An antibody Fv against a Sphingomonas DUF4170 domain

The starting design is an antibody Fv that sits across the helices, strands and loops of a DUF4170 domain-containing protein from Sphingomonas. Structures and outcomes here are computed predictions of the interface, and none comes from a measurement.

Target: MSKLHLVFGGRVTDPQGLDFEDLKAIDFVGVYPDFASAKDAWRSASQKSIDDAEMKYVVVHLHRLLEEQDL

Starting design: VH: QVQLVQSGGEVKKPGASVKVSCKASGYSSTRYYISWVRQAPGQGLEWMGWILFSRGDTNYEQKFQGRVTMTTDTSTGTAYMELRSLTSDDTAVYYCARALNAGSAAGGGSYMDVWGQGTTVTVSS VL: DIQLTQSPDSLAVSLGERATINCKSSQSLVEDYVADNLLAWYQQKPGQPPKLLIYWGDLRDSGVPDRFSGSGSGTDFTLTISSLQAEDVAVYYCQQAYNSPVTFGGGTKVDIK

Backbone model:
Amino acid sequence: MSKLHLVFGGRVTDPQGLDFEDLKAIDFVGVYPDFASAKDAWRSASQKSIDDAEMKYVVVHLHRLLEEQDL
Amino acid sequence: QVQLVQSGGEVKKPGASVKVSCKASGYSSTRYYISWVRQAPGQGLEWMGWILFSRGDTNYEQKFQGRVTMTTDTSTGTAYMELRSLTSDDTAVYYCARALNAGSAAGGGSYMDVWGQGTTVTVSS
Amino acid sequence: DIQLTQSPDSLAVSLGERATINCKSSQSLVEDYVADNLLAWYQQKPGQPPKLLIYWGDLRDSGVPDRFSGSGSGTDFTLTISSLQAEDVAVYYCQQAYNSPVTFGGGTKVDIK
Repeated sequence: MSKLHLVFGGRVTDPQGLDFEDLKAIDFVGVYPDFASAKDAWRSASQKSIDDAEMKYVVVHLHRLLEEQDL
Repeated sequence: QVQLVQSGGEVKKPGASVKVSCKASGYSSTRYYISWVRQAPGQGLEWMGWILFSRGDTNYEQKFQGRVTMTTDTSTGTAYMELRSLTSDDTAVYYCARALNAGSAAGGGSYMDVWGQGTTVTVSS
Repeated sequence: DIQLTQSPDSLAVSLGERATINCKSSQSLVEDYVADNLLAWYQQKPGQPPKLLIYWGDLRDSGVPDRFSGSGSGTDFTLTISSLQAEDVAVYYCQQAYNSPVTFGGGTKVDIK
């Protein structure tokens, strides 16, 4: 089963949190089939903004939403 | 090339204050932190706090809360750290450093890639 | 506060031999939404400010020789100098970048045997 990961980011209002300033300006980096490719994408995006404390990128483990629930 | 140049060393008496300057050059943006880190003679590194250069938002280590003030002057590209009520335990080299965004989600975590040359503060009675 | 414990406190290594420095964190340095370990390594030579070597656990800063490598994950991290050179005599510090307050390990002094 694929282990889908989503990478996205944007400007936050507080460097100590994840409250995005403008939800219409989110940088959707991509969806990736494994953690290794998502990590590479996260690193690339984060590196481009490494000197900007107000930019944040995150990895979301989408595959966890597809996990079988207890019945 | 980014450089951080600090003010010269100072000798202070107990109870005095010291204000160390840190001038940044080679930067095109003010959207970075400046961290202040000190090192007592023969000791390790001790983080004091950071300031977000663009907005002046600060985060102080609890040990220094109430007696440290960090400020910036964006027109000169200079950061300042003032430490009040000095004791002999404050004798140290004080560094400023550019703090890169570490990419932490919930914290203001950072790495320090460019360091000033250090400012020696000696507190003696 | 996240505590970092370095070991050993000092080591002596023959020129050209491998030096290994360990750093243990009191908690994991991986966040759920972050792809990397939030740990850095610094080198400090006498009379000089610290110099960044490694960030994100294993990524060398620009201009750092490839004999320096970082490894480990979660709570246990290692800095390796694969072939010690004379100019590598220094104190080495790990630093967590997970949250504030920023904290450092106690340092590891590396000397030539």

Numbering is sequential along each chain rather than by an antibody scheme. Binder residues are marked VH or VL, and unmarked residues are the target's.

The VH loops cover the target loops around P15 and I50 to E54, with CDR-H3 reaching strand residue K56. VL lies against the helix bearing K39, W42 and R43, and hydrogen bonds to strand residue V59. This design is the first lead.

Trial 1. VH G108Q changes a CDR-H3 glycine that grazes P15 and Q16, and VL W56L replaces a CDR-L2 tryptophan resting on W42, R43, S46 and Q47. Predicted affinity decreases sharply, and no reliable pose emerges. Leucine may cover too little of the helix, or the loop may need glycine's flexibility.

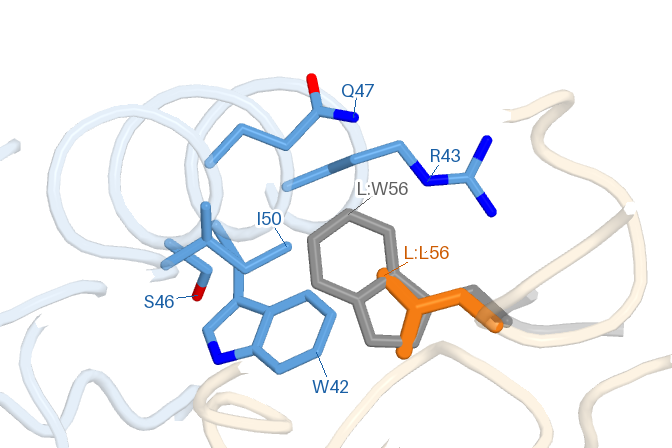
VL W56L beside target W42, R43, S46, Q47 and I50, with the old side chain gray, the new one orange and the target blue. Each close-up shows one of several predicted models, with close polar atoms joined by dashes; only those that persist from model to model count as bonds in the text.

Trial 2. VH S54H alters a CDR-H2 serine at the margin of E54, while VL Y33G removes a CDR-L1 ring lying on V58. The pair is predicted to boost binding and becomes the current lead. Histidine hydrogen bonds to E54, VH L52 gains contact with P15, and glycine keeps the backbone bond to V59, though VL A35 leaves F35. Histidine's longer reach plausibly helps, but neither mutation is tested alone.

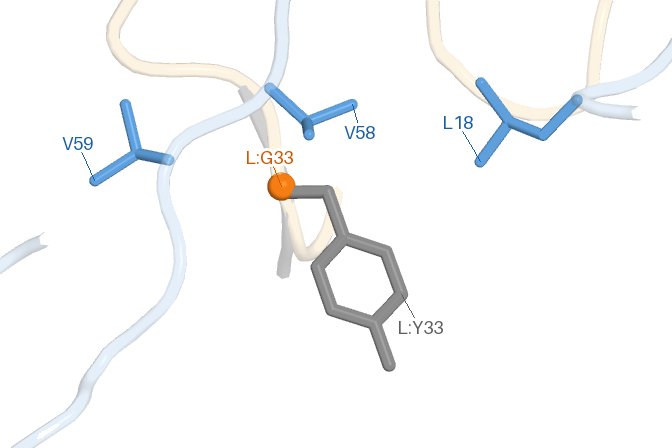
VL Y33G with target L18, V58 and V59.

Trial 3. VL D32E lengthens a CDR-L1 aspartate that has no steady target contact. Predicted affinity holds level, so the lead stays. Glutamate only brushes H61 and R64, apparently too loosely to matter, and VH G107 loses a backbone bond to K56.

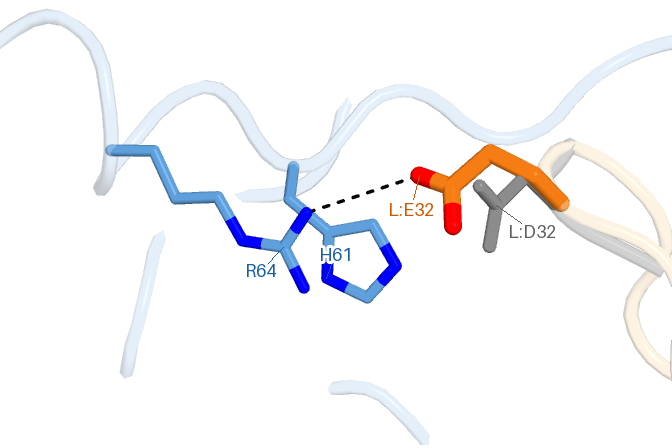
VL D32E near target H61 and R64.

Trial 4. VH L100F enlarges a CDR-H3 leucine touching I50 and D51, and VL V34L enlarges a CDR-L1 valine touching W42. Together they are predicted to destabilize the complex severely. Leucine still meets W42, but phenylalanine keeps only I50. Neighboring VH N101 loses its hold on I50 and D52, a likely cost that its new bond to A53 and a VH R98 salt bridge with D51 do not seem to repay.

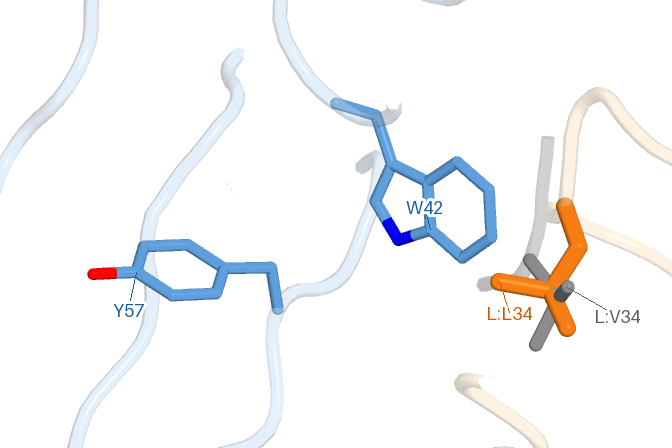
VL V34L with target W42 and Y57.

Trial 5. VH A99G trims a CDR-H3 alanine with no steady contact, and VL G33Y restores tyrosine where glycine bonds to the V59 backbone. Binding is predicted to stay much the same, and the lead is kept. The ring returns to V58 and VL A35 to F35, suggesting that these contacts add little.

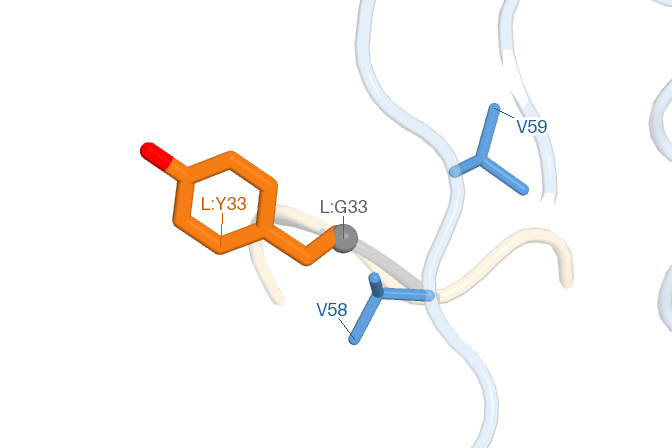
VL G33Y with target V58 and V59.

Trial 6. VH A105F replaces a CDR-H3 alanine that touches L18 and hydrogen bonds to K56 through its backbone. The mutation is predicted to stabilize the complex and joins the current lead. Phenylalanine packs against L18, K56, Y57 and V58, and its backbone pairs with G17. VH N101 gains a bond to K56 as VH G107 loses one. The ring probably buries a largely nonpolar patch that a methyl group leaves uncovered.

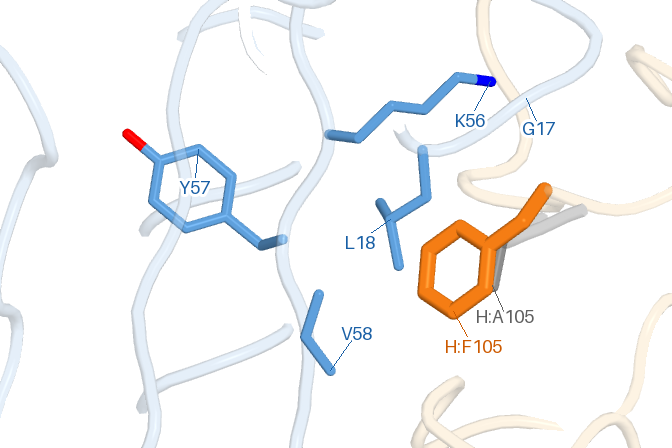
VH A105F among target G17, L18, K56, Y57 and V58.

Trial 7. In CDR-H2, VH R55K replaces an arginine that bonds to the T13 backbone and forms a salt bridge with E54, while VH D57I changes a residue without steady contact. Predicted affinity barely moves, and neither is adopted. Lysine gives up T13 but keeps the salt bridge, so positive charge may suffice. Isoleucine finds no partner, although VH L52 now touches E54.

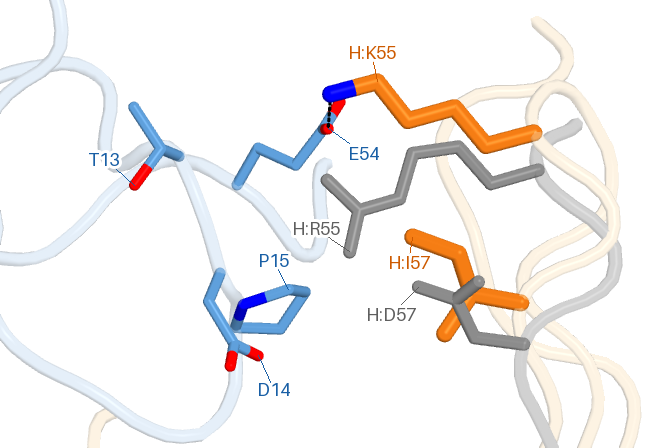
VH R55K and VH D57I near target T13, D14, P15 and E54.

Trial 8. VH S29D changes a CDR-H1 serine just within reach of D51. VL D36L replaces a CDR-L1 aspartate that touches W42 and forms salt bridges with K39 and R43. The combination is predicted to diminish binding greatly, leaving no dependable pose. Either could be responsible: one puts an acid near an acid, and the other removes the countercharge to a basic patch.

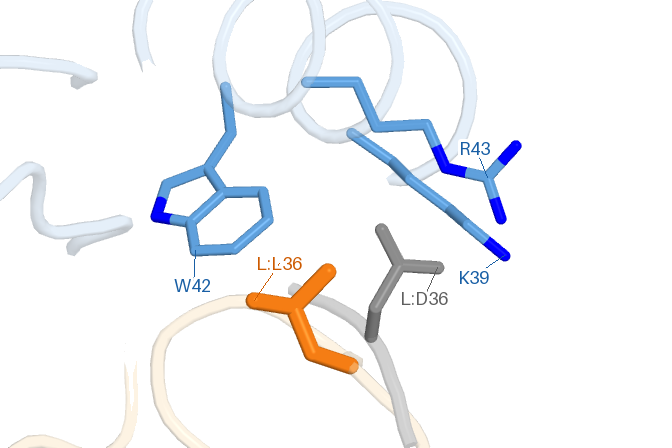
VL D36L, laid onto the lead's pose, with target K39, W42 and R43.

Trial 9. VH A106L enlarges a CDR-H3 alanine skimming Q16, and VL N99S shortens a CDR-L3 asparagine with no steady contact. With predicted affinity essentially unchanged, the lead stands. Neither new residue engages the target, which may explain the indifference, though VH F105 slips off Y57.

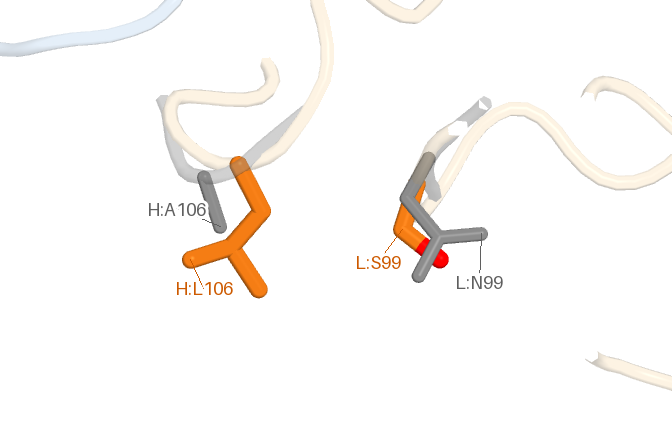
VH A106L and VL N99S, with no target residue close enough to draw.

Trial 10. VH Y32K replaces a CDR-H1 tyrosine on the fringe of D51 and A53. No real change in binding is predicted, and it is left out. Lysine forms a salt bridge with D51, but VH L100 loses that same residue, so gain and loss may cancel.

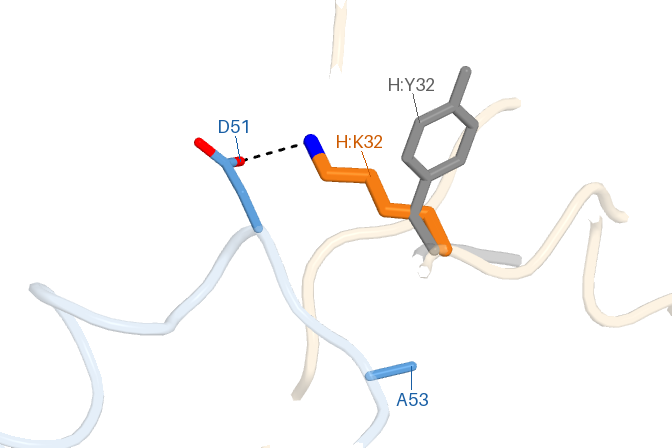
VH Y32K with target D51 and A53.

Trial 11. VL A35I enlarges a CDR-L1 alanine tucked against K39 and W42. Predicted affinity decreases, so alanine stays. Isoleucine additionally reaches F35, A38 and V59, yet VH N101 loses its bond to K56. The branched side chain may be too bulky here, nudging the Fv out of its best fit.

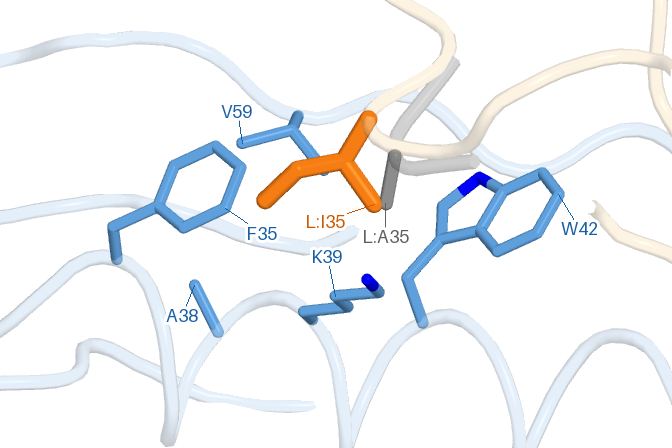
VL A35I among target F35, A38, K39, W42 and V59.

Trial 12. VH R98L replaces a CDR-H3 arginine that grazes D51, and VL G33L replaces the glycine bonded to V59. The complex is predicted to be destabilized substantially, and the pose shifts. VL L33 now pairs with the H61 backbone and touches R64 and L65, while VH L98 makes no steady contact. Despite added packing on P15, F35 and V59, the bonds from VH R55 to T13 and from VH N101 to the I50 backbone disappear. The altered register probably hurts, though bulk at VL 33 cannot be the whole cause, since tyrosine fits there.

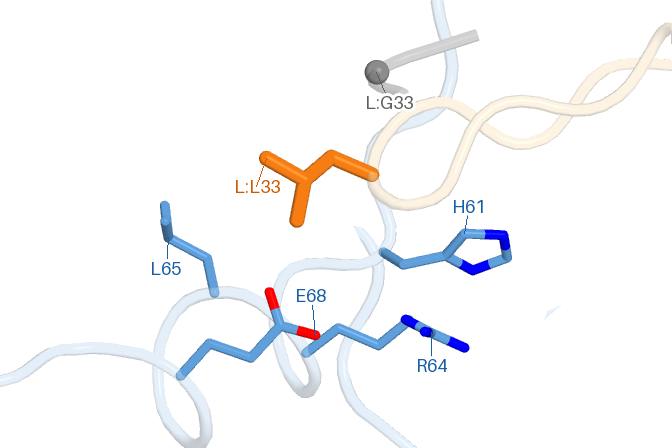
VL G33L with target H61, R64, L65 and E68, the old binder laid onto the new pose.

Trial 13. VH R55Y replaces the arginine holding T13 and E54, and VL V34F replaces the valine on W42. A steep decrease in affinity is predicted, with no trustworthy pose. Tyrosine lacks the charge that arginine and lysine offer E54, and phenylalanine may crowd W42; their effects cannot be separated.

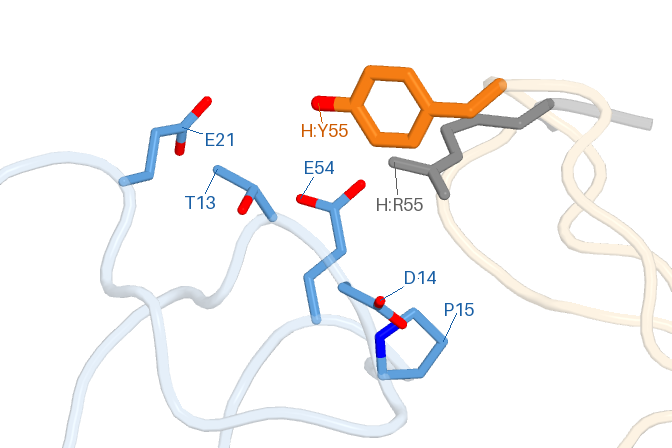
VH R55Y near target T13, D14, P15, E21 and E54.

Trial 14. VL L59A shortens a CDR-L2 leucine lightly touching R43 and Q47. Predicted binding is about the same, and the lead continues. Alanine still grazes R43, and the leucine seems to contribute little.

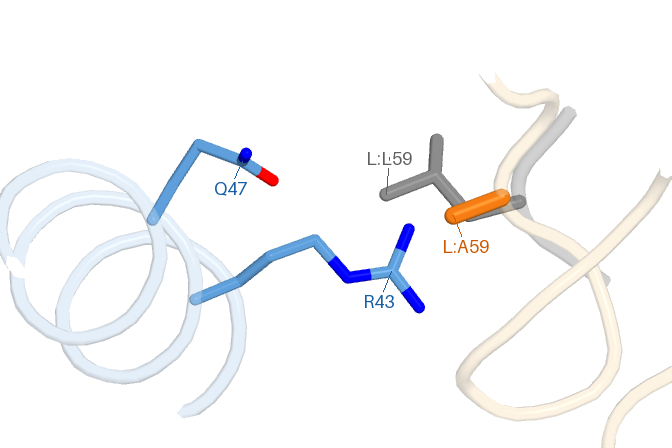
VL L59A with target R43 and Q47.

Trial 15. VH S104V replaces a CDR-H3 serine with a backbone hydrogen bond to K56. This single mutation is predicted to diminish binding markedly. Valine keeps that bond and adds packing on L18 and V58, but VH R31 leaves R11, VH N59 leaves Q16, and VH N101 loses K56. A branched side chain may distort the loop enough to unsettle distant contacts.

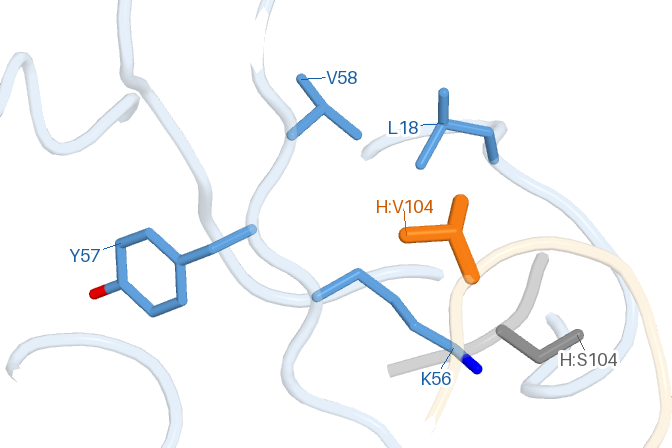
VH S104V with target L18, K56, Y57 and V58.

Trial 16. VL Y55F removes the hydroxyl from a framework tyrosine that bonds to Q47 and lies on I50. The predicted stability of the complex is unaffected, and the mutation is not retained. The ring stays on I50, so the lost bond appears dispensable.

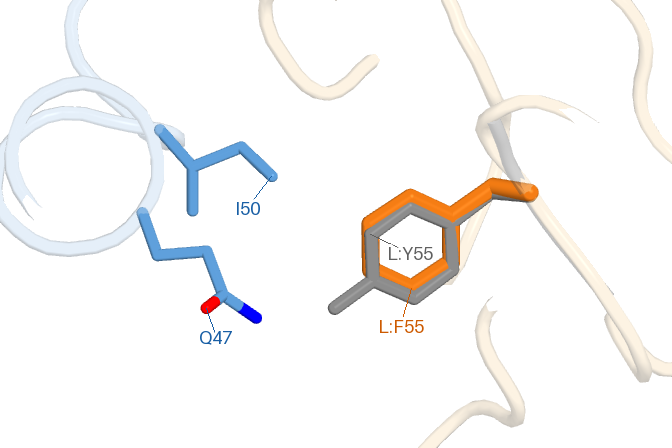
VL Y55F with target Q47 and I50.

Trial 17. VH Y33L replaces a CDR-H1 tyrosine on P15 and A53, and VL G33Y again replaces the glycine bonded to V59. Predicted affinity remains similar, leaving the lead in place. Leucine keeps only A53, but VH W50 picks up P15, perhaps compensating. The VL tyrosine regains V58, while VH F105 loses Y57.

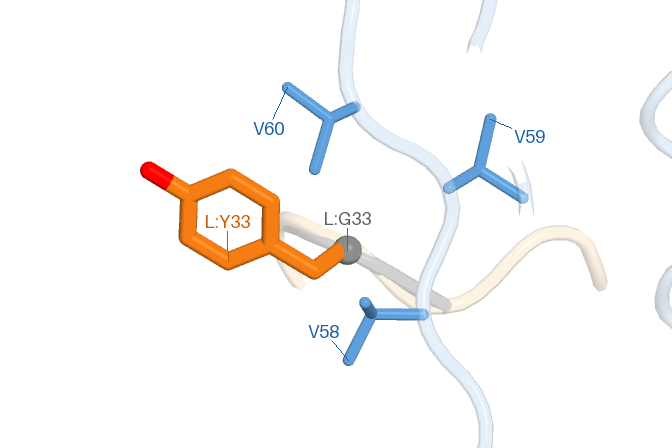
VL G33Y with target V58, V59 and V60.

Trial 18. VH A106Y enlarges the alanine skimming Q16, and VL W56S replaces the tryptophan spread over W42, R43, S46, Q47 and I50. These mutations are predicted to diminish binding and are dropped. Tyrosine gains G17 and L18, but serine only brushes R43, and contacts with K56 rearrange. Uncovering the helix is the likelier cost, consistent with trial 1, though VL W56 is never changed alone.

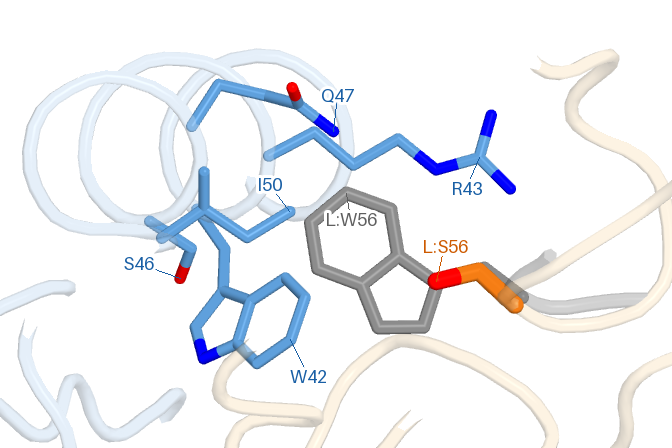
VL W56S with target W42, R43, S46, Q47 and I50.

The best design overall is the lead from trial 6, carrying VH S54H, VH A105F and VL Y33G. It is predicted to bind more strongly than the start, with moderate confidence in its interface.

Final design: VH: QVQLVQSGGEVKKPGASVKVSCKASGYSSTRYYISWVRQAPGQGLEWMGWILFHRGDTNYEQKFQGRVTMTTDTSTGTAYMELRSLTSDDTAVYYCARALNAGSFAGGGSYMDVWGQGTTVTVSS VL: DIQLTQSPDSLAVSLGERATINCKSSQSLVEDGVADNLLAWYQQKPGQPPKLLIYWGDLRDSGVPDRFSGSGSGTDFTLTISSLQAEDVAVYYCQQAYNSPVTFGGGTKVDIK

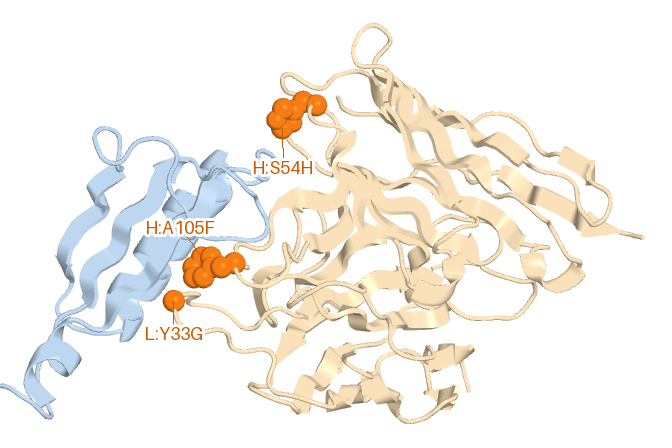
The whole final complex, with the target pale blue, the binder pale orange and the side chains that differ from the start as orange spheres.

The predictions favor an aromatic ring at VH 105 to cover the target's L18 and K56 to V58, and an undisturbed VH L100 and VH N101 along the I50 loop. At E54, they suggest a hydrogen-bonding partner at VH 54 and a positive charge at VH 55. On the helix, they point to a broad aromatic at VL 56 and an acid at VL 36 facing K39 and R43, although this evidence comes from paired mutations. Glycine and tyrosine both preserve the backbone bond from VL 33 to V59. The predictions disfavor replacing the small VH S104 and VL A35 with branched side chains and, less certainly, enlarging VL V34. Added contact seems to pay only when it leaves the surrounding hydrogen bond network largely intact.